# Shaping a helical minibinder against a DUF1573 domain

How can a binder grip a surface where small polar side chains and exposed backbone lie among scattered hydrophobic groups? It must cover the greasy parts without depriving the polar ones of hydrogen bonds. Here a 67-residue minibinder meets such a surface, made of strands and loops, on a DUF1573 domain-containing protein from a Saprospiraceae bacterium.

Target sequence: MKTTYCKYLIFFTVWGACQNKTELPVNEYNNLIYNPTTASGILDSVRIPILEVKERVLDFGMAHQGDTIRQEFVLYNRGKASLLISNVSSSCGCAKPEISKNQVESGDSTSLNIIFTTQDQIGTQEKTFTIYSNTNPAITKVQLIGNVLK

Starting binder: DSEELEAQKKFFQMYVKMFEEGADLEEIKQNLRFLLYQLEEEFEDTEDVRELKREVRKLIRKVEAAQ

Predicted starting complex, target first:
């Protein structure tokens, strides 16, 4: 009844009484409870990595079959702890990701370099790369788009 | 999934290397505890997952003993 009760009041309690805030969000930060250094109750003392992608979608425009396309995603660590990247997977074996460095200090950046070979590709291209990092959420997706002509 | 579990195994190896190289012990411990939390909450209880959790707990104990 408790959660259902809050649900029934959503129209006004969300803007007024139900904003009772819900101290629930604070108590539901299980990660803070599981981590003794954050159990001090000071979130600003918790050093976390923050992955920021400069441009999530890169468009290589037009290419011809047999061209090799090289593109670079720039990844920043905007957090205060080391950003670690364990893997980058690709939606296609034809587009190979390579990370310049997989440990990125606070305030630093790294490059995700894509080498896309087009010999067996034609038409509209959309290649997705999945970046696994020590962040929450752990998955960040970026795309390479463009067209390959005969 | 299997690709996600492989990513977590690679994180564990990175933390082992960081510990061997004398990186900040508190940062290593925070990363290991988060990894353990993710394995407990976001993965099915398979043998591969249980084995990784055991190894993570062992490294946490090593880090704590070094502090």
């Amino acid at each position: 009844m408790k959660t259902t009760y809050c649900k029934y009041l959503i129209f006004f309690t969300v803007w007024g009484a139900c904003q009772n805030k819900t101290e629930l969000p604070v108590n539901e930060y299980n990660n803070l409870i599981y981590n003794p250094t954050t159990a001090s109750g000071i979130l600003d003392s918790v050093r976390i990595p923050i992955l920021e992608v400069k441009e999530r979608v890169l468009d290589f425009g037009m290419a011809h079959q047999g061209d090799t396309i090289r593109q670079e995603f720039v990844l920043y660590n905007r957090g205060k702890a080391s950003l670690l990247i364990s893997n980058v997977s690709s939606s296609c074996g034809c587009a190979k990701p390579e990370i310049s460095k997989n440990q990125v200090e606070s305030g630093d950046s790294t490059s995700l370099n894509i080498i896309f070979t087009t010999q067996d590709q034609i038409g509209t291209q959309e290649k997705t790369f999945t970046i696994y990092s020590n962040t929450n959420p752990a998955i960040t997706k970026v795309q390479l788009i463009g067209n390959v002509l005969k | 999934d299997s690709e996600e579990l492989e990513a977590q195994k690679k994180f564990f190896q990175m933390y082992v290397k960081m510990f061997e190289e004398g990186a900040d012990l508190e940062e290593i411990k925070q990363n290991l505890r988060f990894l353990l939390y993710q394995l407990e909450e976001e993965f099915e209880d398979t043998e591969d997952v249980r084995e990784l959790k055991r190894e993570v707990r062992k490294l946490i104990r090593k880090v704590e003993a070094a502090q």

Binder helix 1 lies across target Leu84, Ser86 and Tyr132, while helix 2 reaches target Ser82 and Asn134 to Asn136. All structures and outcomes here are computed, not measured. Replacements are always in the binder, and each mutant is made from and compared with the running best, initially the starting binder.

## E27Q and R33Y

Binder Glu27 hydrogen-bonds to target Ser82, and Arg33 grazes target Tyr34 and Asn35. What do a neutral amide and an aromatic ring do here?

Result: The mutant is predicted to bind worse. No reliable pose emerges to show which replacement matters.

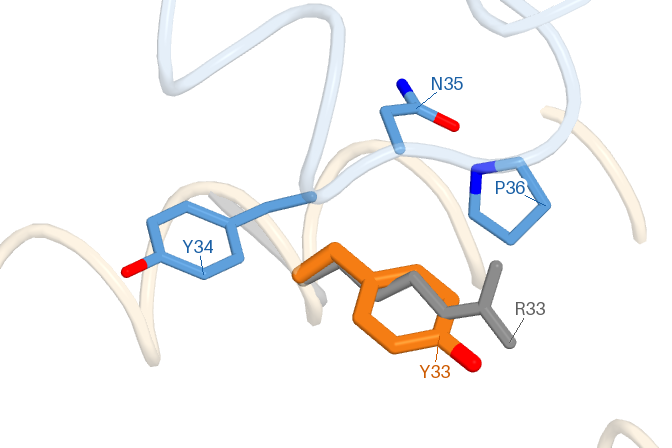
R33Y overlaid on the earlier pose near target Tyr34, Asn35 and Pro36, with the old side chain gray, the new one orange and target residues blue. Throughout, dashed lines are the polar contacts of just the one model drawn; a bond that most other predictions lack is treated as absent in the text.

## E27R

Binder Glu27 also rests against target Ala81. What happens when its charge is reversed?

Result: Predicted binding is reduced. The pose is uncertain, but arginine probably cannot accept the hydrogen bonds that target Ser82 offers.

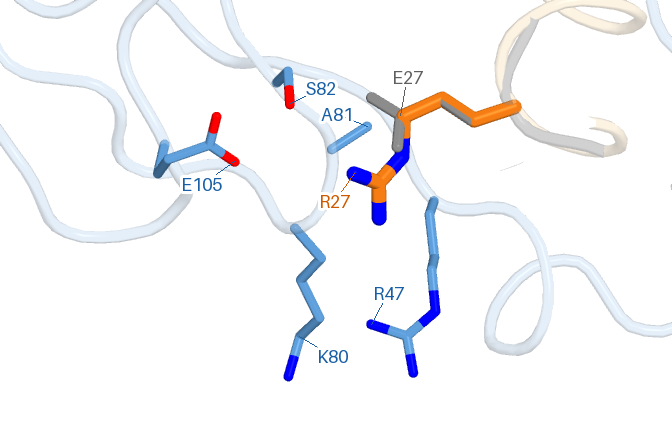
E27R overlaid on the earlier pose near target Arg47, Ala81 and Ser82.

## M14S and E27Y

Binder Met14 covers target Leu84, Ile85, Ser86 and Asn102. How does shrinking it combine with tyrosine opposite target Ser82?

Result: The modelled interface deteriorates sharply, leaving no dependable pose. Lost packing at 14 may add to the disturbance at 27.

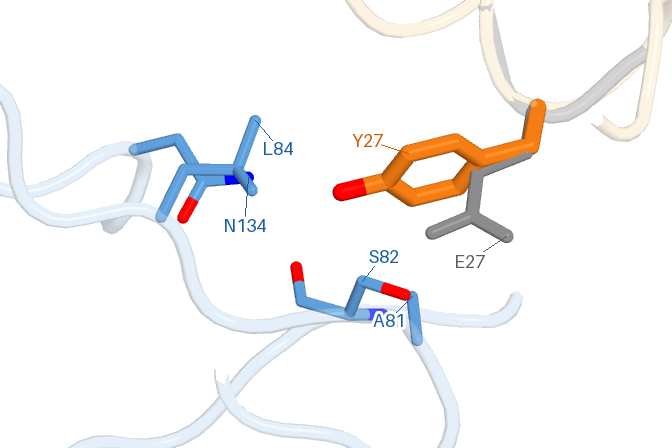
E27Y overlaid on the earlier pose near target Ala81, Ser82 and Leu84.

## K10E, E27P and Q30S

Binder Lys10 rests on target Ser86, Glu27 bonds to target Ser82, and Gln30 brushes target Asn35 and Arg47. What follows from changing all three?

Result: The predicted effect is negative, and the pose is unresolved. Proline's tendency to disrupt helices is one possible cause.

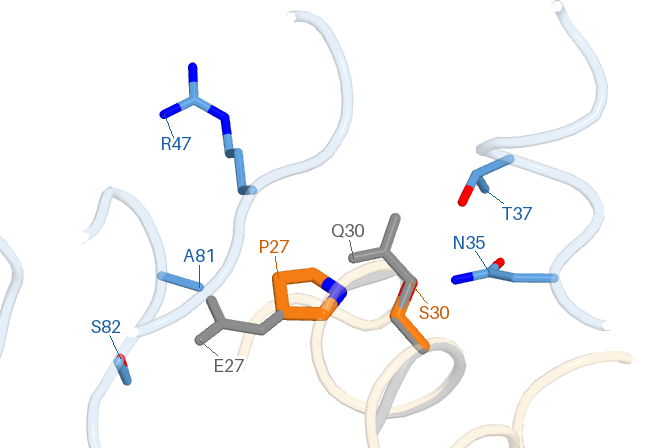
Q30S and E27P overlaid on the earlier pose near target Asn35, Arg47 and Ser82.

## Q30D

Binder Gln30 makes only glancing contact with target Asn35 and Arg47. How does a shorter, acidic side chain fare?

Result: Q30D is predicted to boost binding and joins the running best. In a shifted pose, Asp30 packs on target Val46 and hydrogen-bonds to the Arg47 backbone, while binder Phe34 reaches target Leu43 and Ile48. Closer engagement of this loop probably explains the gain.

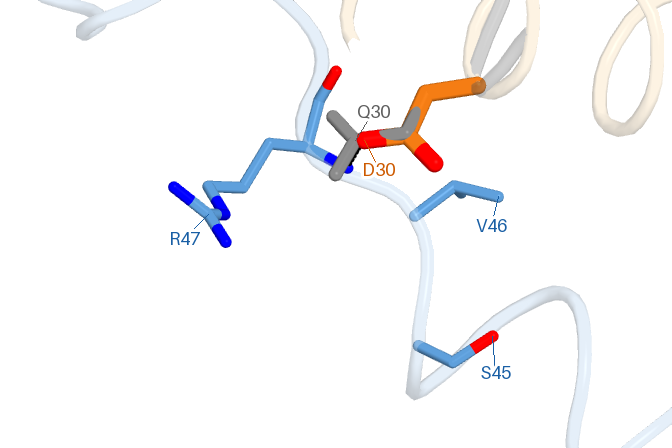
Q30D beside target Ser45, Val46 and Arg47, with the old binder overlaid on the new pose.

## F11Q and Y15H

Binder Phe11 spans target Leu84 to Ser86 and Tyr132 to Asn134, and Tyr15 touches target Leu84. What is the effect of more polar side chains?

Result: This mutant is predicted to bind far worse. No trustworthy pose remains, plausibly because the center of the interface loses its hydrophobic cover.

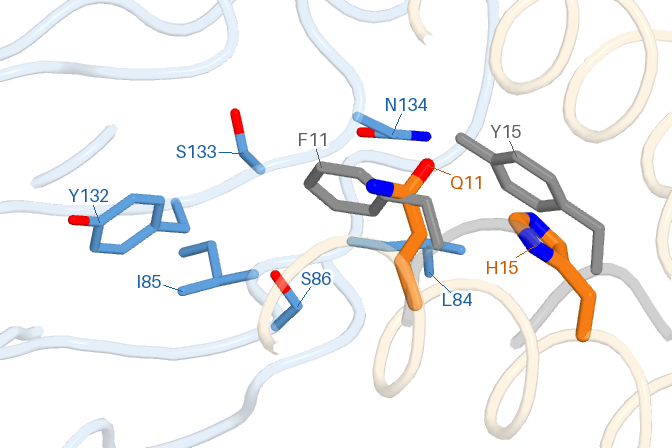
F11Q and Y15H near target Leu84, Ser86, Tyr132 and Asn134.

## E4Y and K10H

Binder Glu4 lies against target Tyr132 and Ile139, and Lys10 against target Ser86. What do two rings bring?

Result: Predicted binding is greatly improved, and both replacements are carried forward. Tyr4 covers target Tyr132, Ala138 and Ile139, a patch that seems better suited to a ring than a carboxylate. His10 hydrogen-bonds to target Ser86, so either could contribute.

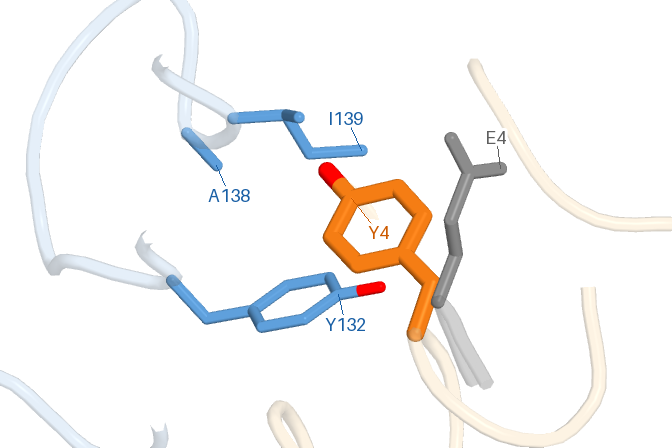
E4Y beside target Tyr132, Ala138 and Ile139.

## E3V, L36Y and E41D

Binder Glu3 hydrogen-bonds to target Ser89 and Tyr132, while Leu36 and Glu41 make no lasting target contact. How does this trio fare?

Result: The predicted effect is strongly negative, with no reliable pose. Valine cannot make those side-chain bonds, though the other replacements might also unsettle the binder's fold.

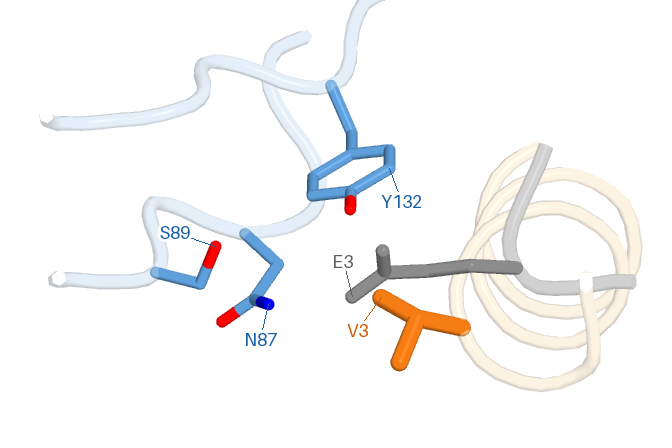
E3V near target Asn87, Ser89 and Tyr132.

## D30S, Q38W and E40M

Binder Asp30 holds target Val46 and Arg47, Gln38 skims target Thr135 and Ala138, and Glu40 has no steady partner. What does redistributing bulk along helix 2 do?

Result: The modelled interface deteriorates greatly. In a different pose, Trp38 packs on target Ile48 and Asn134 to Asn136, but Ser30 loses the hold on target Arg47. The added packing apparently does not compensate.

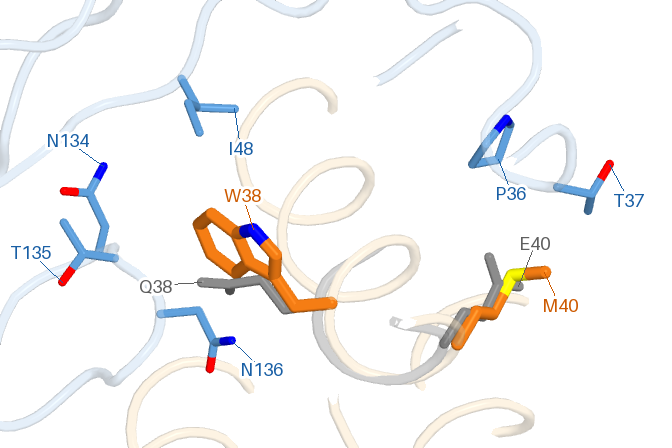
Q38W and E40M near target Ile48 and Asn134 to Asn136, with the old binder overlaid on the new pose.

## E3Q, H10K and F34L

Binder Glu3 bonds to target Ser89 and Tyr132, His10 bonds to target Ser86, and Phe34 touches target Leu43, Ile48, Thr135 and Asn136. What happens with an amide, the original lysine and a smaller hydrophobe?

Result: The mutant is predicted to bind better and becomes the running best. Gln3 keeps the bond to target Ser89, and Leu34 settles against target Ile48 and Asn134 to Asn136. Binder Gln38 now hydrogen-bonds to target Thr135 and Asn136, perhaps because leucine allows a closer approach. The His10 bonds appear dispensable.

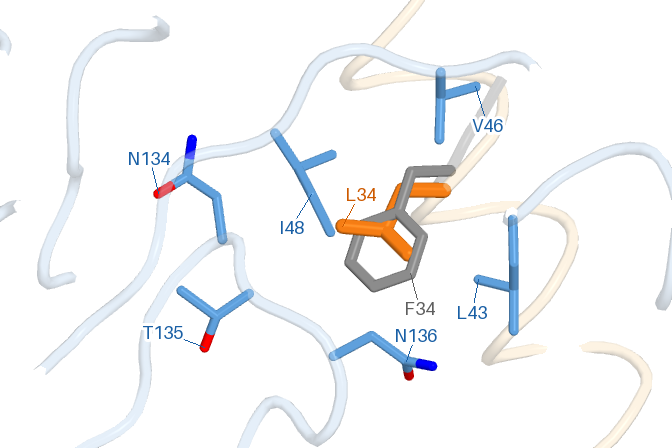
F34L among target Leu43, Ile48, Thr135 and Asn136.

## A7I and D30N

Binder Ala7 sits against target Tyr132, and Asp30 bonds to the target Arg47 backbone. How do extra bulk and a neutral amide fare?

Result: The pair is predicted to diminish binding. Asn30 keeps that bond and Ile7 reaches target Asn87, but the pose shifts and binder Leu34 leaves target Ile48. Crowding at 7 or the lost charge could be responsible.

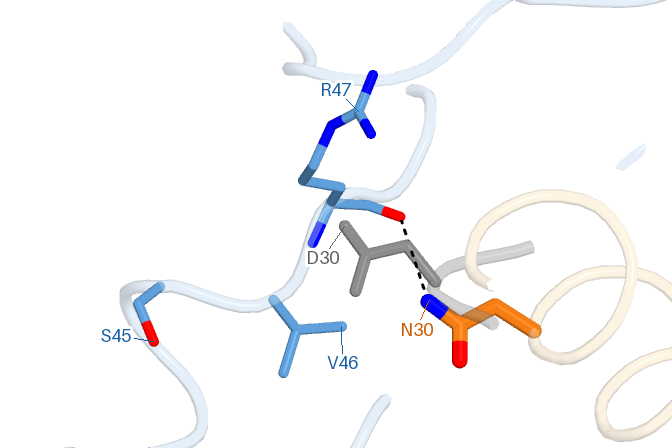
D30N beside target Ser45, Val46 and Arg47.

## N31L

Binder Asn31 hydrogen-bonds to target Asn134. What does a similarly sized hydrophobe do?

Result: Predicted binding is sharply reduced. Leu31 packs on target Pro49 and Ala81 instead, and the pose shifts. The lost hydrogen bond probably helps align the binder.

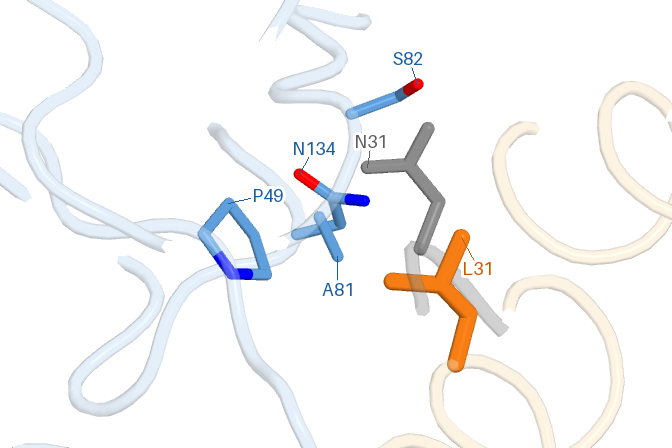
N31L near target Pro49, Ala81 and Asn134.

## Y4L, F11K and D30W

Binder Tyr4 covers the patch around target Ile139, Phe11 lies between target Leu84 and Tyr132, and Asp30 holds target Arg47. What follows from replacing them together?

Result: The mutant is predicted to bind much worse. The pose shifts, with Leu4 touching only target Tyr132 and Trp30 moving to target Ile48 and Pro49. Lys11 bonds to the target Ser133 backbone, but its charge is probably costly in so sheltered a spot.

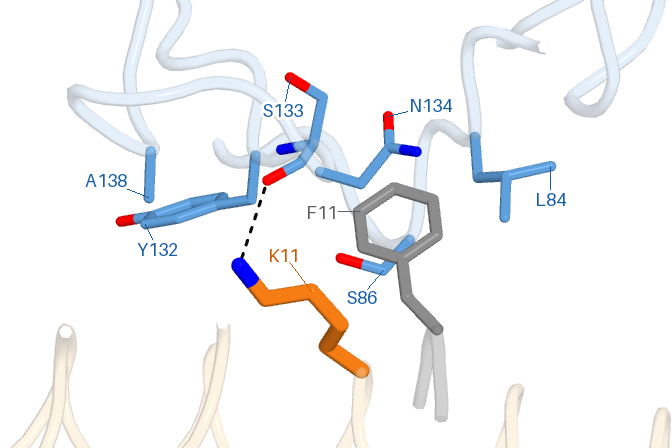
F11K among target Leu84, Ser86, Tyr132 and Ser133.

## F11L and M14W

Binder Phe11 reaches from target Leu84 to Asn134, while Met14 now touches only target Ser86. What if bulk moves one helical turn along?

Result: The modelled interface improves, and both replacements enter the running best. In a shifted pose, Trp14 covers target Leu84, Asn102 and Gln103, Leu11 touches target Ser86 and Asn134, and the binder Ala7 backbone bonds to target Ser86. The smaller leucine may make room for tryptophan.

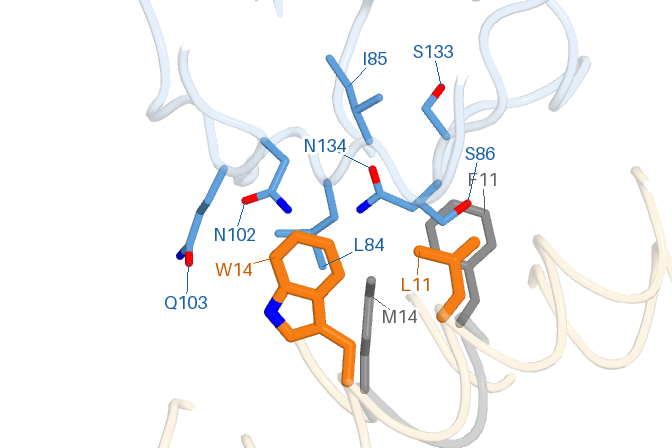
F11L and M14W near target Leu84, Ser86, Asn102 and Gln103.

## L11F and Q38L

Binder Leu11 touches target Ser86 and Asn134, and Gln38 bonds to target Thr135 and Asn136. How do phenylalanine and leucine compare?

Result: The predicted effect is negative. Phe11 regains target Leu84, but Leu38 merely packs on target Asn136, and the bonds from binder Ala7 and Asn31 disappear. Those polar losses probably outweigh the packing.

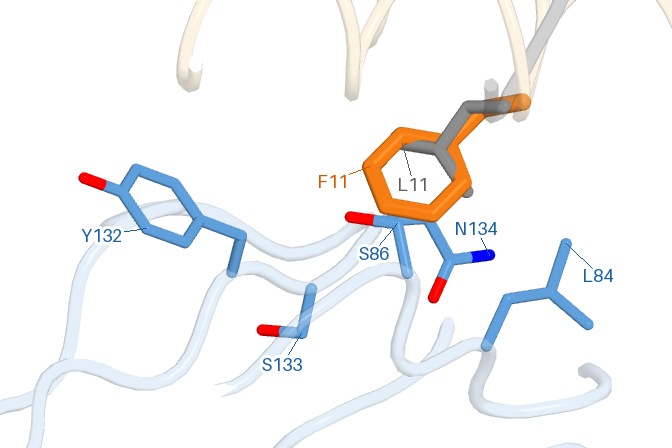
L11F among target Leu84, Ser86, Ser133 and Asn134.

## Q3L and A7I

Binder Gln3 now bonds to target Asn87 and Ala7 to target Ser86, and both touch target Tyr132. What do branched hydrophobes do here?

Result: Predicted binding is greatly reduced, and no clear pose forms. Ile7 again accompanies a decline, suggesting limited room, although it is never tested alone.

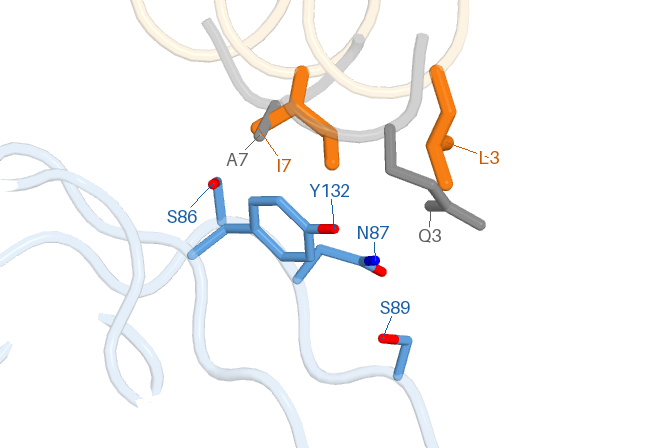
A7I and Q3L near target Ser86, Asn87 and Tyr132.

## D30M and Q38H

Binder Asp30 bonds to target Arg47, and Gln38 to target Thr135 and Asn136. How do methionine and histidine fare?

Result: Predicted binding is essentially unchanged, and the running best stays. The pose shifts, Met30 finds target Tyr29 and Leu32, and His38 keeps a bond to target Asn136. New packing may offset the lost bonds.

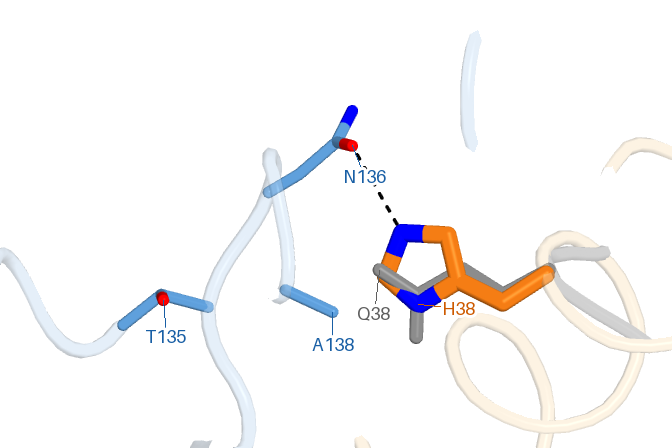
Q38H near target Thr135, Asn136 and Ala138, with the old binder overlaid on the new pose.

## K10N and E27F

Binder Lys10 rests on target Ser86, and Glu27 bonds to target Ser82. What happens with an amide and a phenyl ring?

Result: The predicted effect is roughly neutral, so neither is kept. Asn10 bonds to the target Ser86 backbone, and Phe27 packs on target Ala81, Ser82 and Leu84, apparently making up for the glutamate's bonds.

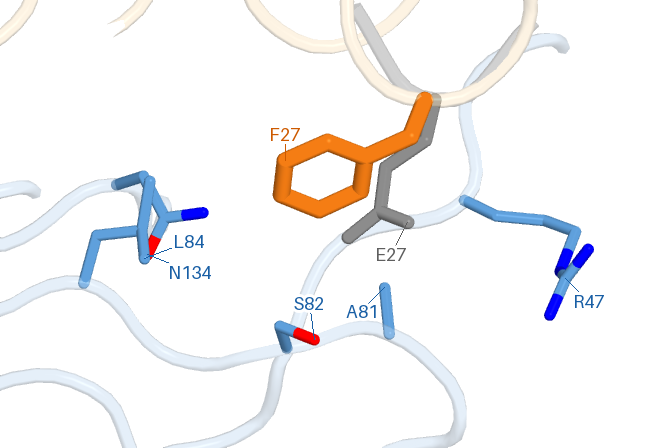
E27F near target Ala81, Ser82 and Leu84.

## Q3W and Y37F

Binder Gln3 contacts target Asn87 and Tyr132, while Tyr37 hardly meets target Tyr34. What do more hydrophobic side chains do?

Result: The mutant is predicted to bind about as well and is not adopted. In a shifted pose, Trp3 packs on target Ser89 and Tyr132, and Phe37 on target Ala39 and Leu43. These contacts seem only to balance what is lost.

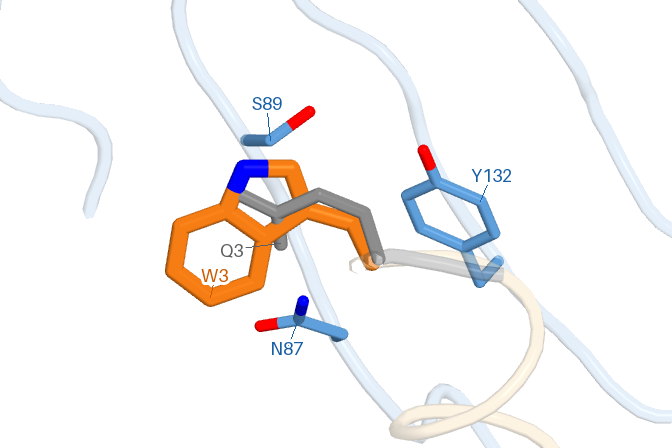
Q3W near target Asn87, Ser89 and Tyr132, with the old binder overlaid on the new pose.

## What this target wants from a binder

The best design overall carries E3Q, E4Y, F11L, M14W, Q30D and F34L. It is predicted to bind far better than the starting binder, with a confidently modelled interface.

Final binder: DSQYLEAQKKLFQWYVKMFEEGADLEEIKDNLRLLLYQLEEEFEDTEDVRELKREVRKLIRKVEAAQ

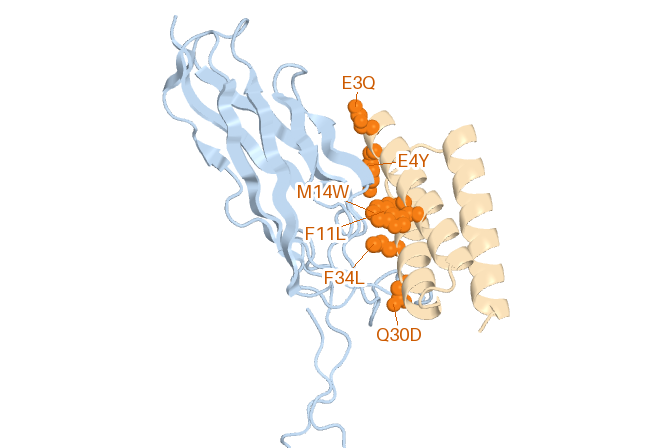
The whole final complex, with the target pale blue, the binder pale orange and side chains that differ from the start as orange spheres.

On helix 1, the predictions favor tyrosine at 4 over target Tyr132 and Ile139, a small residue at 7, and leucine at 11 paired with tryptophan at 14 across target Leu84 and Ser86. Positions 3 and 10 allow some variety.

On helix 2, they favor leucine at 34 against target Ile48, amid hydrogen-bonding residues: Asp30 to the target Arg47 backbone, Asn31 to target Asn134, and glutamine or histidine at 38 to target Asn136. Glu27 suits target Ser82, although Phe27 and Met30 are each tolerated alongside another replacement.

The clearest replacements to avoid, each tested alone, are leucine at 31 and arginine at 27. Evidence from combined replacements also argues against polar or charged residues at 11, isoleucine at 7, and valine or leucine at 3.